The starting design is a 79-residue helical minibinder that rests mainly against loops of its target, a zinc finger Ogr/Delta-type domain-containing protein from Cyanophyceae. All structures and binding effects described here are computed, not measured.

Target sequence: MKPYWCPFCRSSVSLIDSAKVYGCHYGFIYLCDSYPNCDARVGYHPGSIKPLGTLADRELRRWRSLAHRKFDPLWQSGVFSSRQAAYKWLSKAMKLPLSRTHVAMFDIRQCQRACSVIESFTKGRQRVKTKSTTHCQGELSCSTNQLP

Starting design: QEYDKELVLAILRYDIDQFSKQTGNPLAKEAAEEFAKGLKALKKAKTQKEIEEILDKGLRAYLKYLGFTEEEIDAYQAQ

Backbone model:
């Protein structure tokens, strides 16, 4: 699915060489046609050119970066067995359909909520992990999951 | 949707290069190989439907690179 309309200014959107924004060719980006007056942009899926999600202005890009910094360790460190398992958990924690539970699809409120639920989850694991050599009910660490 | 074939060619060349540079990552190597098959097919493609089919295979290859199973990919692409 590709974004044809900028959600911030309603201009059209084009897939273009990133040199227009960064001065060097780092690949391609979906960019609002009102650039530089509107700097909303989003990446694309390698191999398919489909957009990763919705265009993001500077503020939304900052929030998406923060959400990634909190989320990505959950599957990179093995808390969840895979990226999909981590997204399945996040979908349930945020009460969002799995098909809409991807950081590149999040608005600012969803990024903030994702950060909040991840922080609560991480803090809960820290309490269970610490001096619980005695009897462990919180488990076990389990990432149990299978992904659809 | 109308695809600009020359733009798609340029993007696939870039993607192949980026994934090929991930030395020591077998999933990236597999993705680069599938993208290269797509590039070869794209050079011969005559219709928008052919281009779309090539890009659908590219999406599958990328999702495999990210760790999705075939069943998960089928569900994703059915949306």
């Amino acid at each position: 699915m590709k974004p044809y309309w900028c959600p911030f200014c309603r201009s059209s959107v084009s897939l273009i060489d990133s040199a227009k924004v960064y001065g060097c060719h780092y690949g391609f980006i979906y960019l609002c046609d009102s650039y530089p007056n509107c700097d909303a942009r989003v990446g694309y899926h390698p191999g398919s050119i489909k957009p990763l999600g919705t265009l993001a202005d500077r503020e939304l890009r900052r929030w998406r970066s923060l959400a990634h910094r909190k989320f990505d360790p959950l599957w990179q460190s093995g808390v969840f067995s895979s990226r999909q398992a981590a997204y399945k958990w996040l979908s349930k924690a945020m009460k969002l359909p799995l098909s809409r539970t991807h950081v590149a699809m999040f608005d600012i409120r969803q990024c903030q909520r994702a950060c909040s639920v991840i922080e609560s989850f991480t803090k809960g694991r820290q309490r269970v992990k610490t001096k619980s050599t005695t009897h462990c009910q919180g488990e076990l660490s389990c990432s149990t999951n299978q992904l659809p | 949707q109308e695809y600009d074939k020359e733009l798609v060619l340029a993007i696939l060349r870039y993607d192949i290069d980026q994934f090929s540079k991930q030395t020591g990552n077998p999933l990236a190597k597999e993705a680069a190989e599938e993208f290269a098959k797509g590039l070869k097919a794209l050079k011969k493609a005559k219709t928008q439907k052919e281009i779309e089919e090539i890009l659908d295979k590219g999406l599958r290859a990328y999702l495999k690179y990210l760790g999705f199973t075939e069943e998960e990919i089928d569900a994703y692409q059915a949306q």

The binder's first helix lies across target L15, F28 and Y44. Together with helices 2 and 3, it surrounds the target loop running from Y44 to K50. Each variant is compared with the baseline, meaning the best design so far.

Q: Binder Y62, in helix 3, rests on target P46. Should I expect Y62E to boost binding?

A: No, expect a steep decline. The variant has no reliably predicted placement on the target. A charged glutamate is probably a poor partner for the nonpolar proline ring.

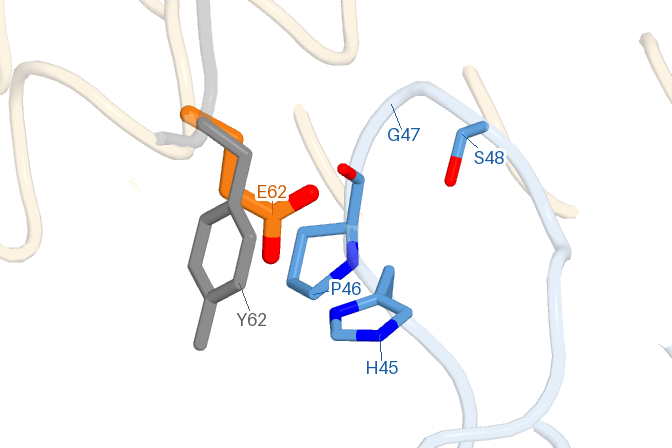
Y62E overlaid on the baseline pose near target H45, P46, G47 and S48, with the old side chain gray, the new one orange and target residues blue. Dashes in these pictures mark polar contacts in a single prediction; a bond that most other predictions lack is treated as absent in the text.

Q: Binder D15, in helix 1, hydrogen-bonds to target Y44 and the G47 backbone, and touches Y44 and P46. Is D15I predicted to be affinity-enhancing, affinity-reducing or neutral?

A: Strongly affinity-reducing in the prediction, with no dependable bound arrangement. Isoleucine's side chain cannot make either hydrogen bond, which likely explains the loss.

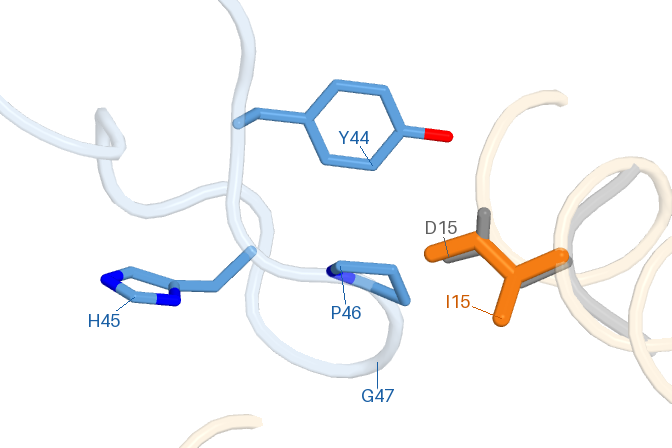
D15I overlaid on the baseline pose, with target Y44, H45, P46 and G47.

Q: Would D15M, replacing that same partner of target Y44, P46 and G47, disrupt predicted binding?

A: Yes, modelled binding is badly disrupted, and the binder's position becomes uncertain. Methionine is more flexible than isoleucine, but that apparently cannot make up for losing aspartate's oxygen acceptors.

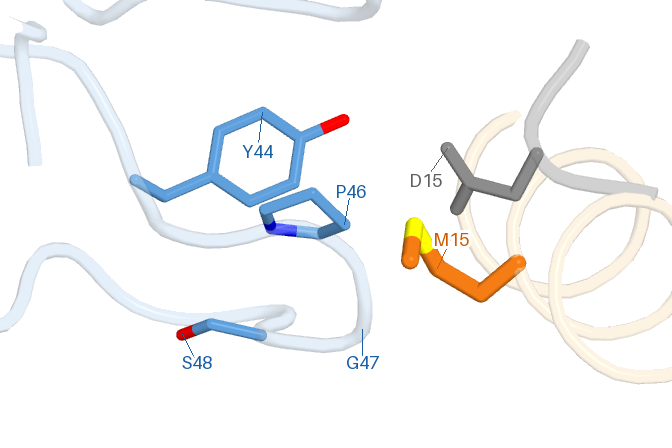
D15M with target Y44, P46, G47 and S48.

Q: Binder F19, in helix 1, lies against target P46. Should I expect F19D to strengthen binding?

A: No, expect a large drop. No trustworthy complex emerges. Aromatic rings pack well against proline, and aspartate presumably removes that cover while adding a charge one turn from binder D15.

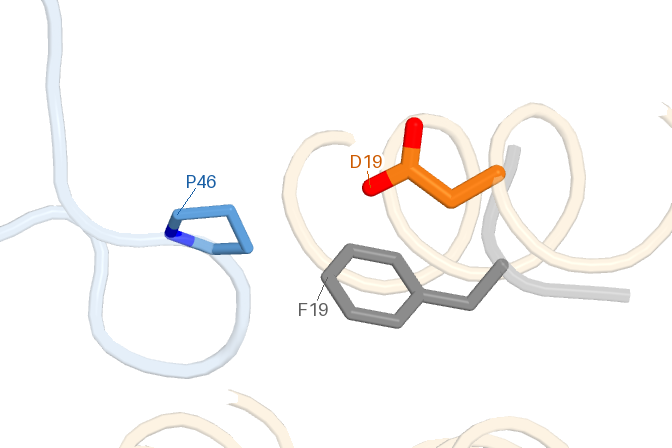
F19D overlaid on the baseline pose beside target P46.

Q: Binder L7, in helix 1, touches the target's strand residues L15 and F28. Does the prediction class L7I as affinity-enhancing, affinity-reducing or neutral?

A: Affinity-reducing, by a wide computed margin. With no reliable placement, contacts cannot explain so large an effect. Isoleucine is the same size as leucine but branches nearer the backbone, so shape may matter here.

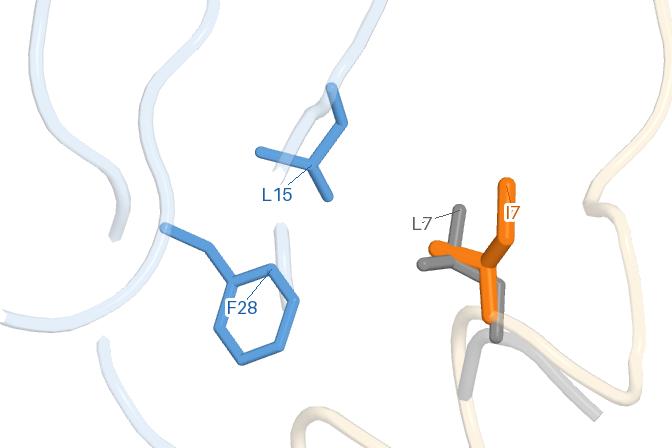
L7I with target L15 and F28.

Q: Binder I11, in helix 1, sits among target L15, F28, Y44 and I49. Would I11V disrupt modelled binding?

A: No, it greatly enhances predicted binding, and this variant becomes the baseline. Valine keeps target F28, Y44 and I49 but lets go of L15, while binder Q1 loses its contact with target K2. Lost contacts alone do not explain the gain. Perhaps the smaller side chain lets the helix settle more comfortably.

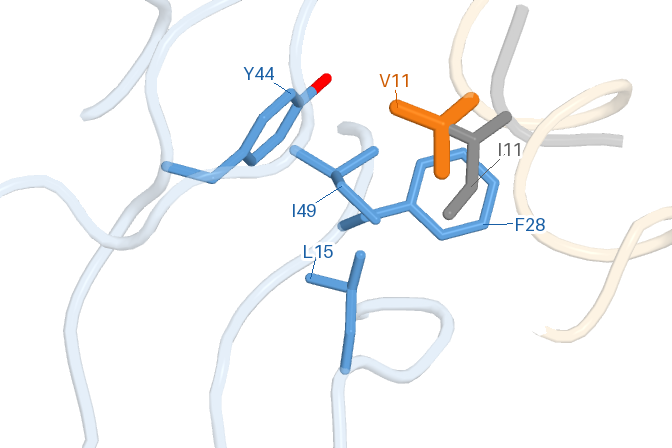
I11V with target L15, F28, Y44 and I49.

Q: Binder G58, in helix 3, only grazes target P46, G47 and S48. Should I expect a binding boost from G58L?

A: No, expect a decline, so glycine stays. The new leucine and binder L55 both reach target G47, and binder V8 meets target I49. However, binder L12 loses target G47, binder D15 loses its hydrogen bond to that residue's backbone, and binder F19 leaves target P46. The added bulk seems to shift the loop away from its established partners.

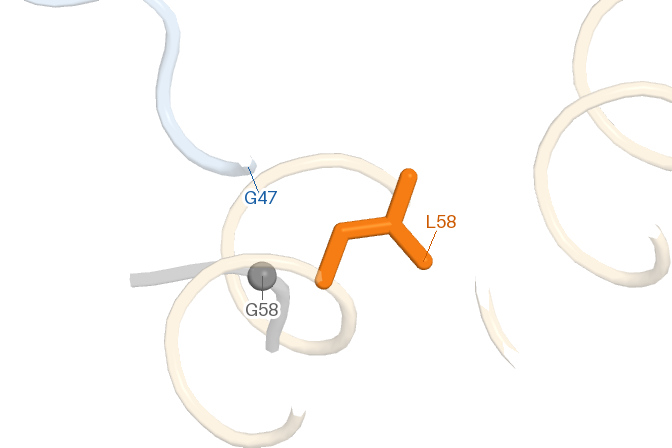
G58L beside target G47.

Q: In the current baseline, binder Y62 contacts target H45 and P46. Is Y62L expected to enhance affinity, reduce it or be neutral?

A: Neutral, as predicted, and the baseline stands. Leucine touches both target residues too. Taken with the glutamate result, this suggests that nonpolar packing matters more here than the aromatic ring.

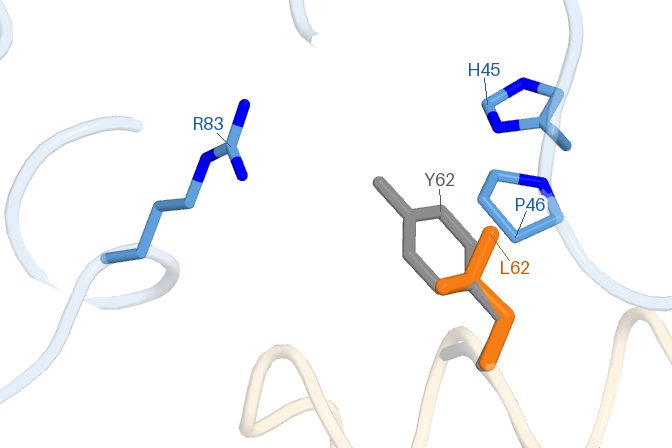
Y62L with target H45, P46 and R83.

Q: Binder V11 nestles against target F28, Y44 and I49. Would V11W disrupt predicted binding?

A: Yes, computed binding suffers severely, and no convincing bound structure remains. Tryptophan is probably too large for a site where valine already outperforms isoleucine.

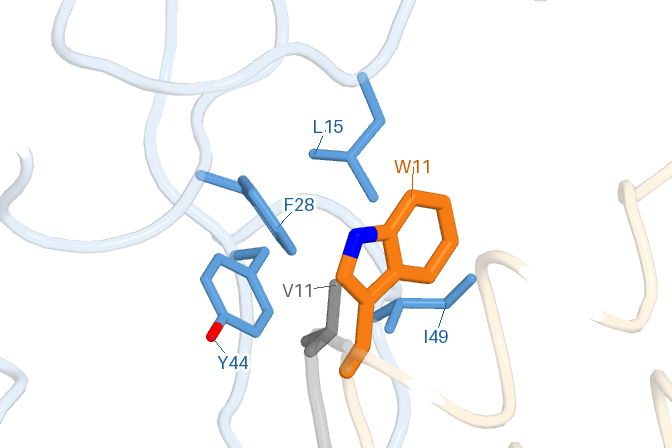
V11W with target L15, F28, Y44 and I49.

Q: With V11 in place, binder D15 still hydrogen-bonds to target Y44 and G47 and touches P46. Should I expect D15I to boost binding in this setting?

A: No, expect another sharp fall. The binder again lacks a credible placement, suggesting that valine one turn away cannot compensate for the missing hydrogen bonds.

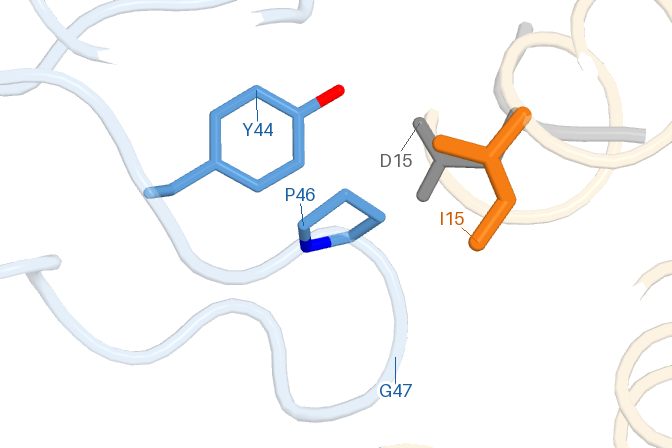
D15I with target Y44, P46 and G47.

Q: Binder E72, in helix 4, forms a salt bridge with target K88. Is E72D modelled as affinity-enhancing, affinity-reducing or neutral?

A: It is modelled as neutral and is not carried forward. The shorter aspartate gives up the bridge and touches target Q84. Binder F68 gains target R83, while binder L59 loses target S48. Either the bridge contributes little or the rearrangement offsets its loss.

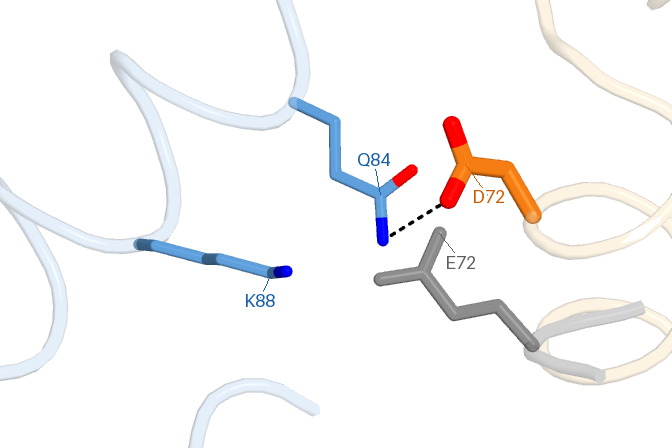
E72D with target Q84 and K88.

Q: Would D15Y, placing a tyrosine where the binder's aspartate meets target Y44, P46 and G47, disrupt computed binding?

A: Yes, predicted binding is heavily disrupted, leaving the complex undefined. Tyrosine can hydrogen-bond, but its hydroxyl sits at the far end of a bulky ring and likely cannot mimic a compact carboxylate.

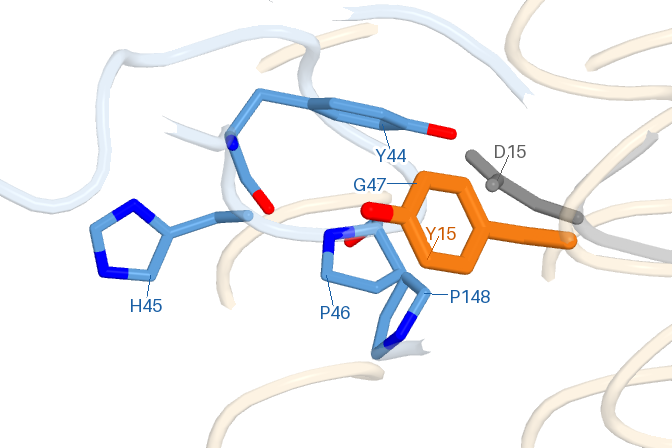
D15Y overlaid on the baseline pose, with target Y44, H45, P46 and G47.

Q: Binder Y14, in helix 1, lies along target H25, Y26, G27 and F28 and hydrogen-bonds to the Y26 backbone. Should I expect Y14S to improve binding?

A: No, expect essentially no change, and the baseline keeps tyrosine. Serine hydrogen-bonds to target H25 and still touches F28. Binder E72 gains target Q84, and binder Q1 stops packing against target M1. The new bond may compensate, or the ring may contribute less than its broad footprint suggests.

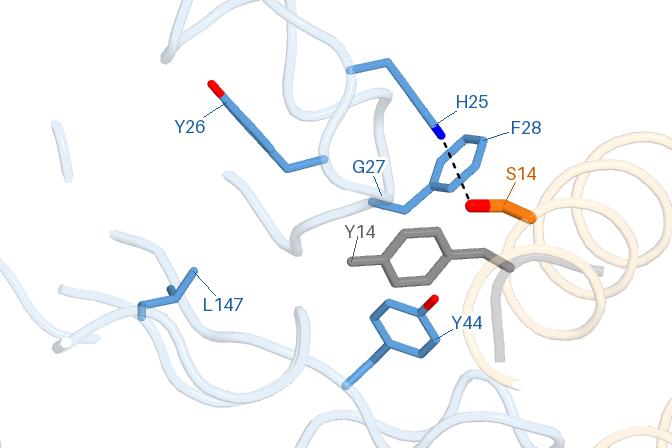
Y14S with target H25, Y26, G27 and F28.

Q: Binder D15 bridges target Y44 and G47 alongside P46. On the baseline carrying V11, is D15M predicted to enhance affinity, reduce it or be neutral?

A: It greatly reduces predicted affinity, again without a dependable placement. Every replacement tried here points to a need for aspartate's short, hydrogen-bonding side chain.

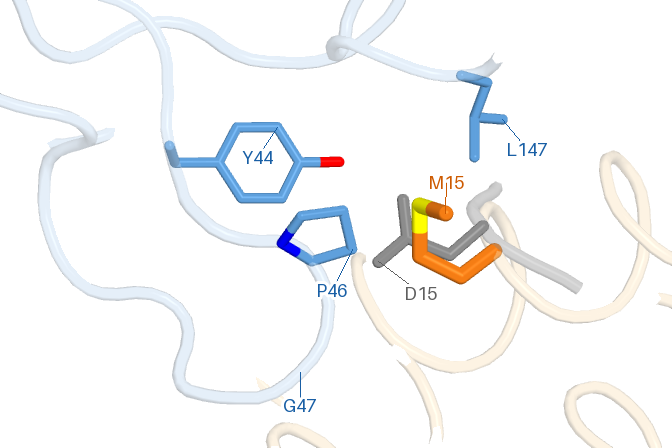
D15M with target Y44, P46 and G47.

Q: Binder F68, in the loop after helix 3, leans on target Q84. Would F68V disrupt modelled binding?

A: No, predicted binding looks undisturbed, and the baseline is unchanged. Valine hardly reaches target Q84, so the phenyl ring's contact there probably adds little.

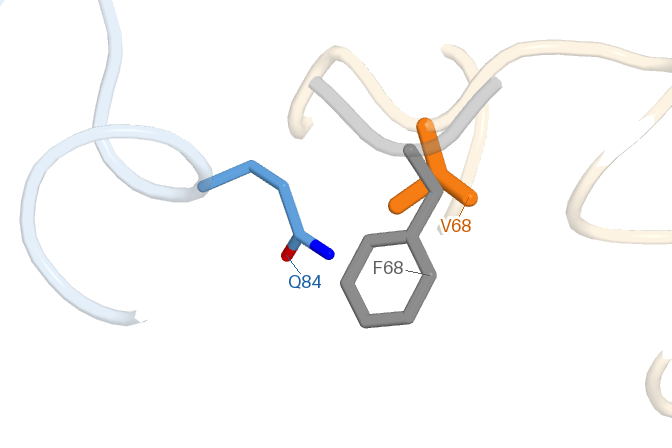
F68V beside target Q84.

Q: Should I expect F68M, another replacement for the binder ring against target Q84, to boost binding?

A: Yes, a boost is predicted, and the mutation joins I11V in the baseline. Methionine keeps the contact with target Q84, which binder E72 now also touches. A long, flexible side chain may fit this surface better than a rigid ring or a short valine.

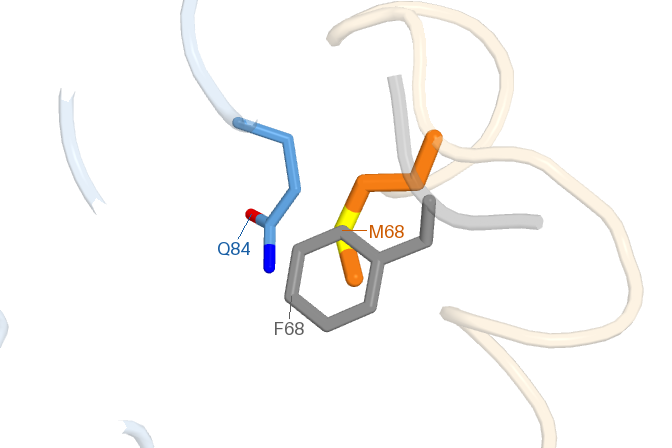
F68M beside target Q84.

Q: Binder A41, in helix 2, makes no consistent contact with the target. Is A41Q computed to be affinity-enhancing, affinity-reducing or neutral?

A: Neutral in the prediction, so alanine stays. Glutamine finds no lasting partner on the target either, which probably explains the lack of effect.

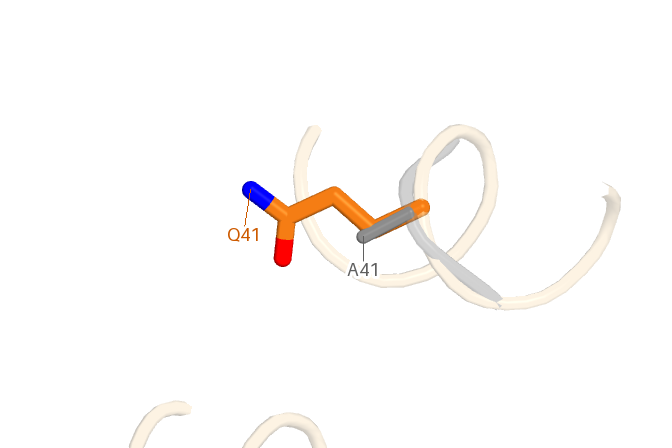
A41Q, with no target residue near enough to be drawn.

The best design overall carries I11V and F68M. It is predicted to bind far better than the starting design, and its interface is modelled with confidence.

Final design: QEYDKELVLAVLRYDIDQFSKQTGNPLAKEAAEEFAKGLKALKKAKTQKEIEEILDKGLRAYLKYLGMTEEEIDAYQAQ

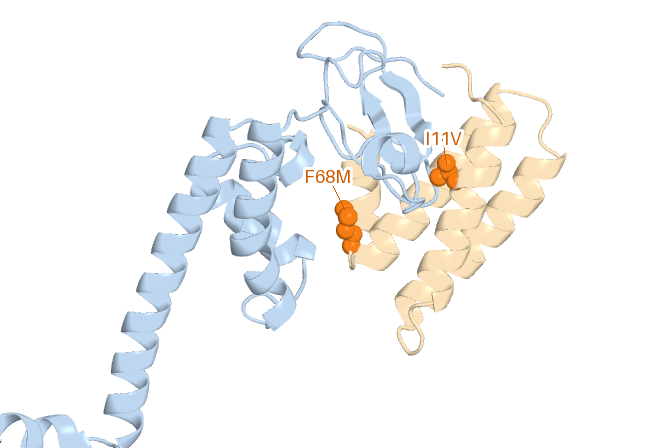
The whole final complex, with the target pale blue, the binder pale orange and the side chains changed by I11V and F68M as orange spheres.

The predictions favor a binder that closely surrounds the target's Y44 to K50 loop without crowding it. Binder position 15 calls for aspartate, hydrogen-bonded to target Y44 and the G47 backbone. Target P46 appears to want nonpolar cover, from phenylalanine at binder position 19 and tyrosine or leucine at 62. The hydrophobic patch around target F28 favors specific shapes: leucine at binder position 7 and the small valine at 11. Beside target Q84, methionine is the best residue tried at binder position 68, while positions 14, 41 and 72 each tolerate the one mutation tested.

On the binder, the predictions argue against replacing D15, putting acidic residues at 19 or 62, adding bulk at 11 or 58, and treating isoleucine as interchangeable with leucine at 7.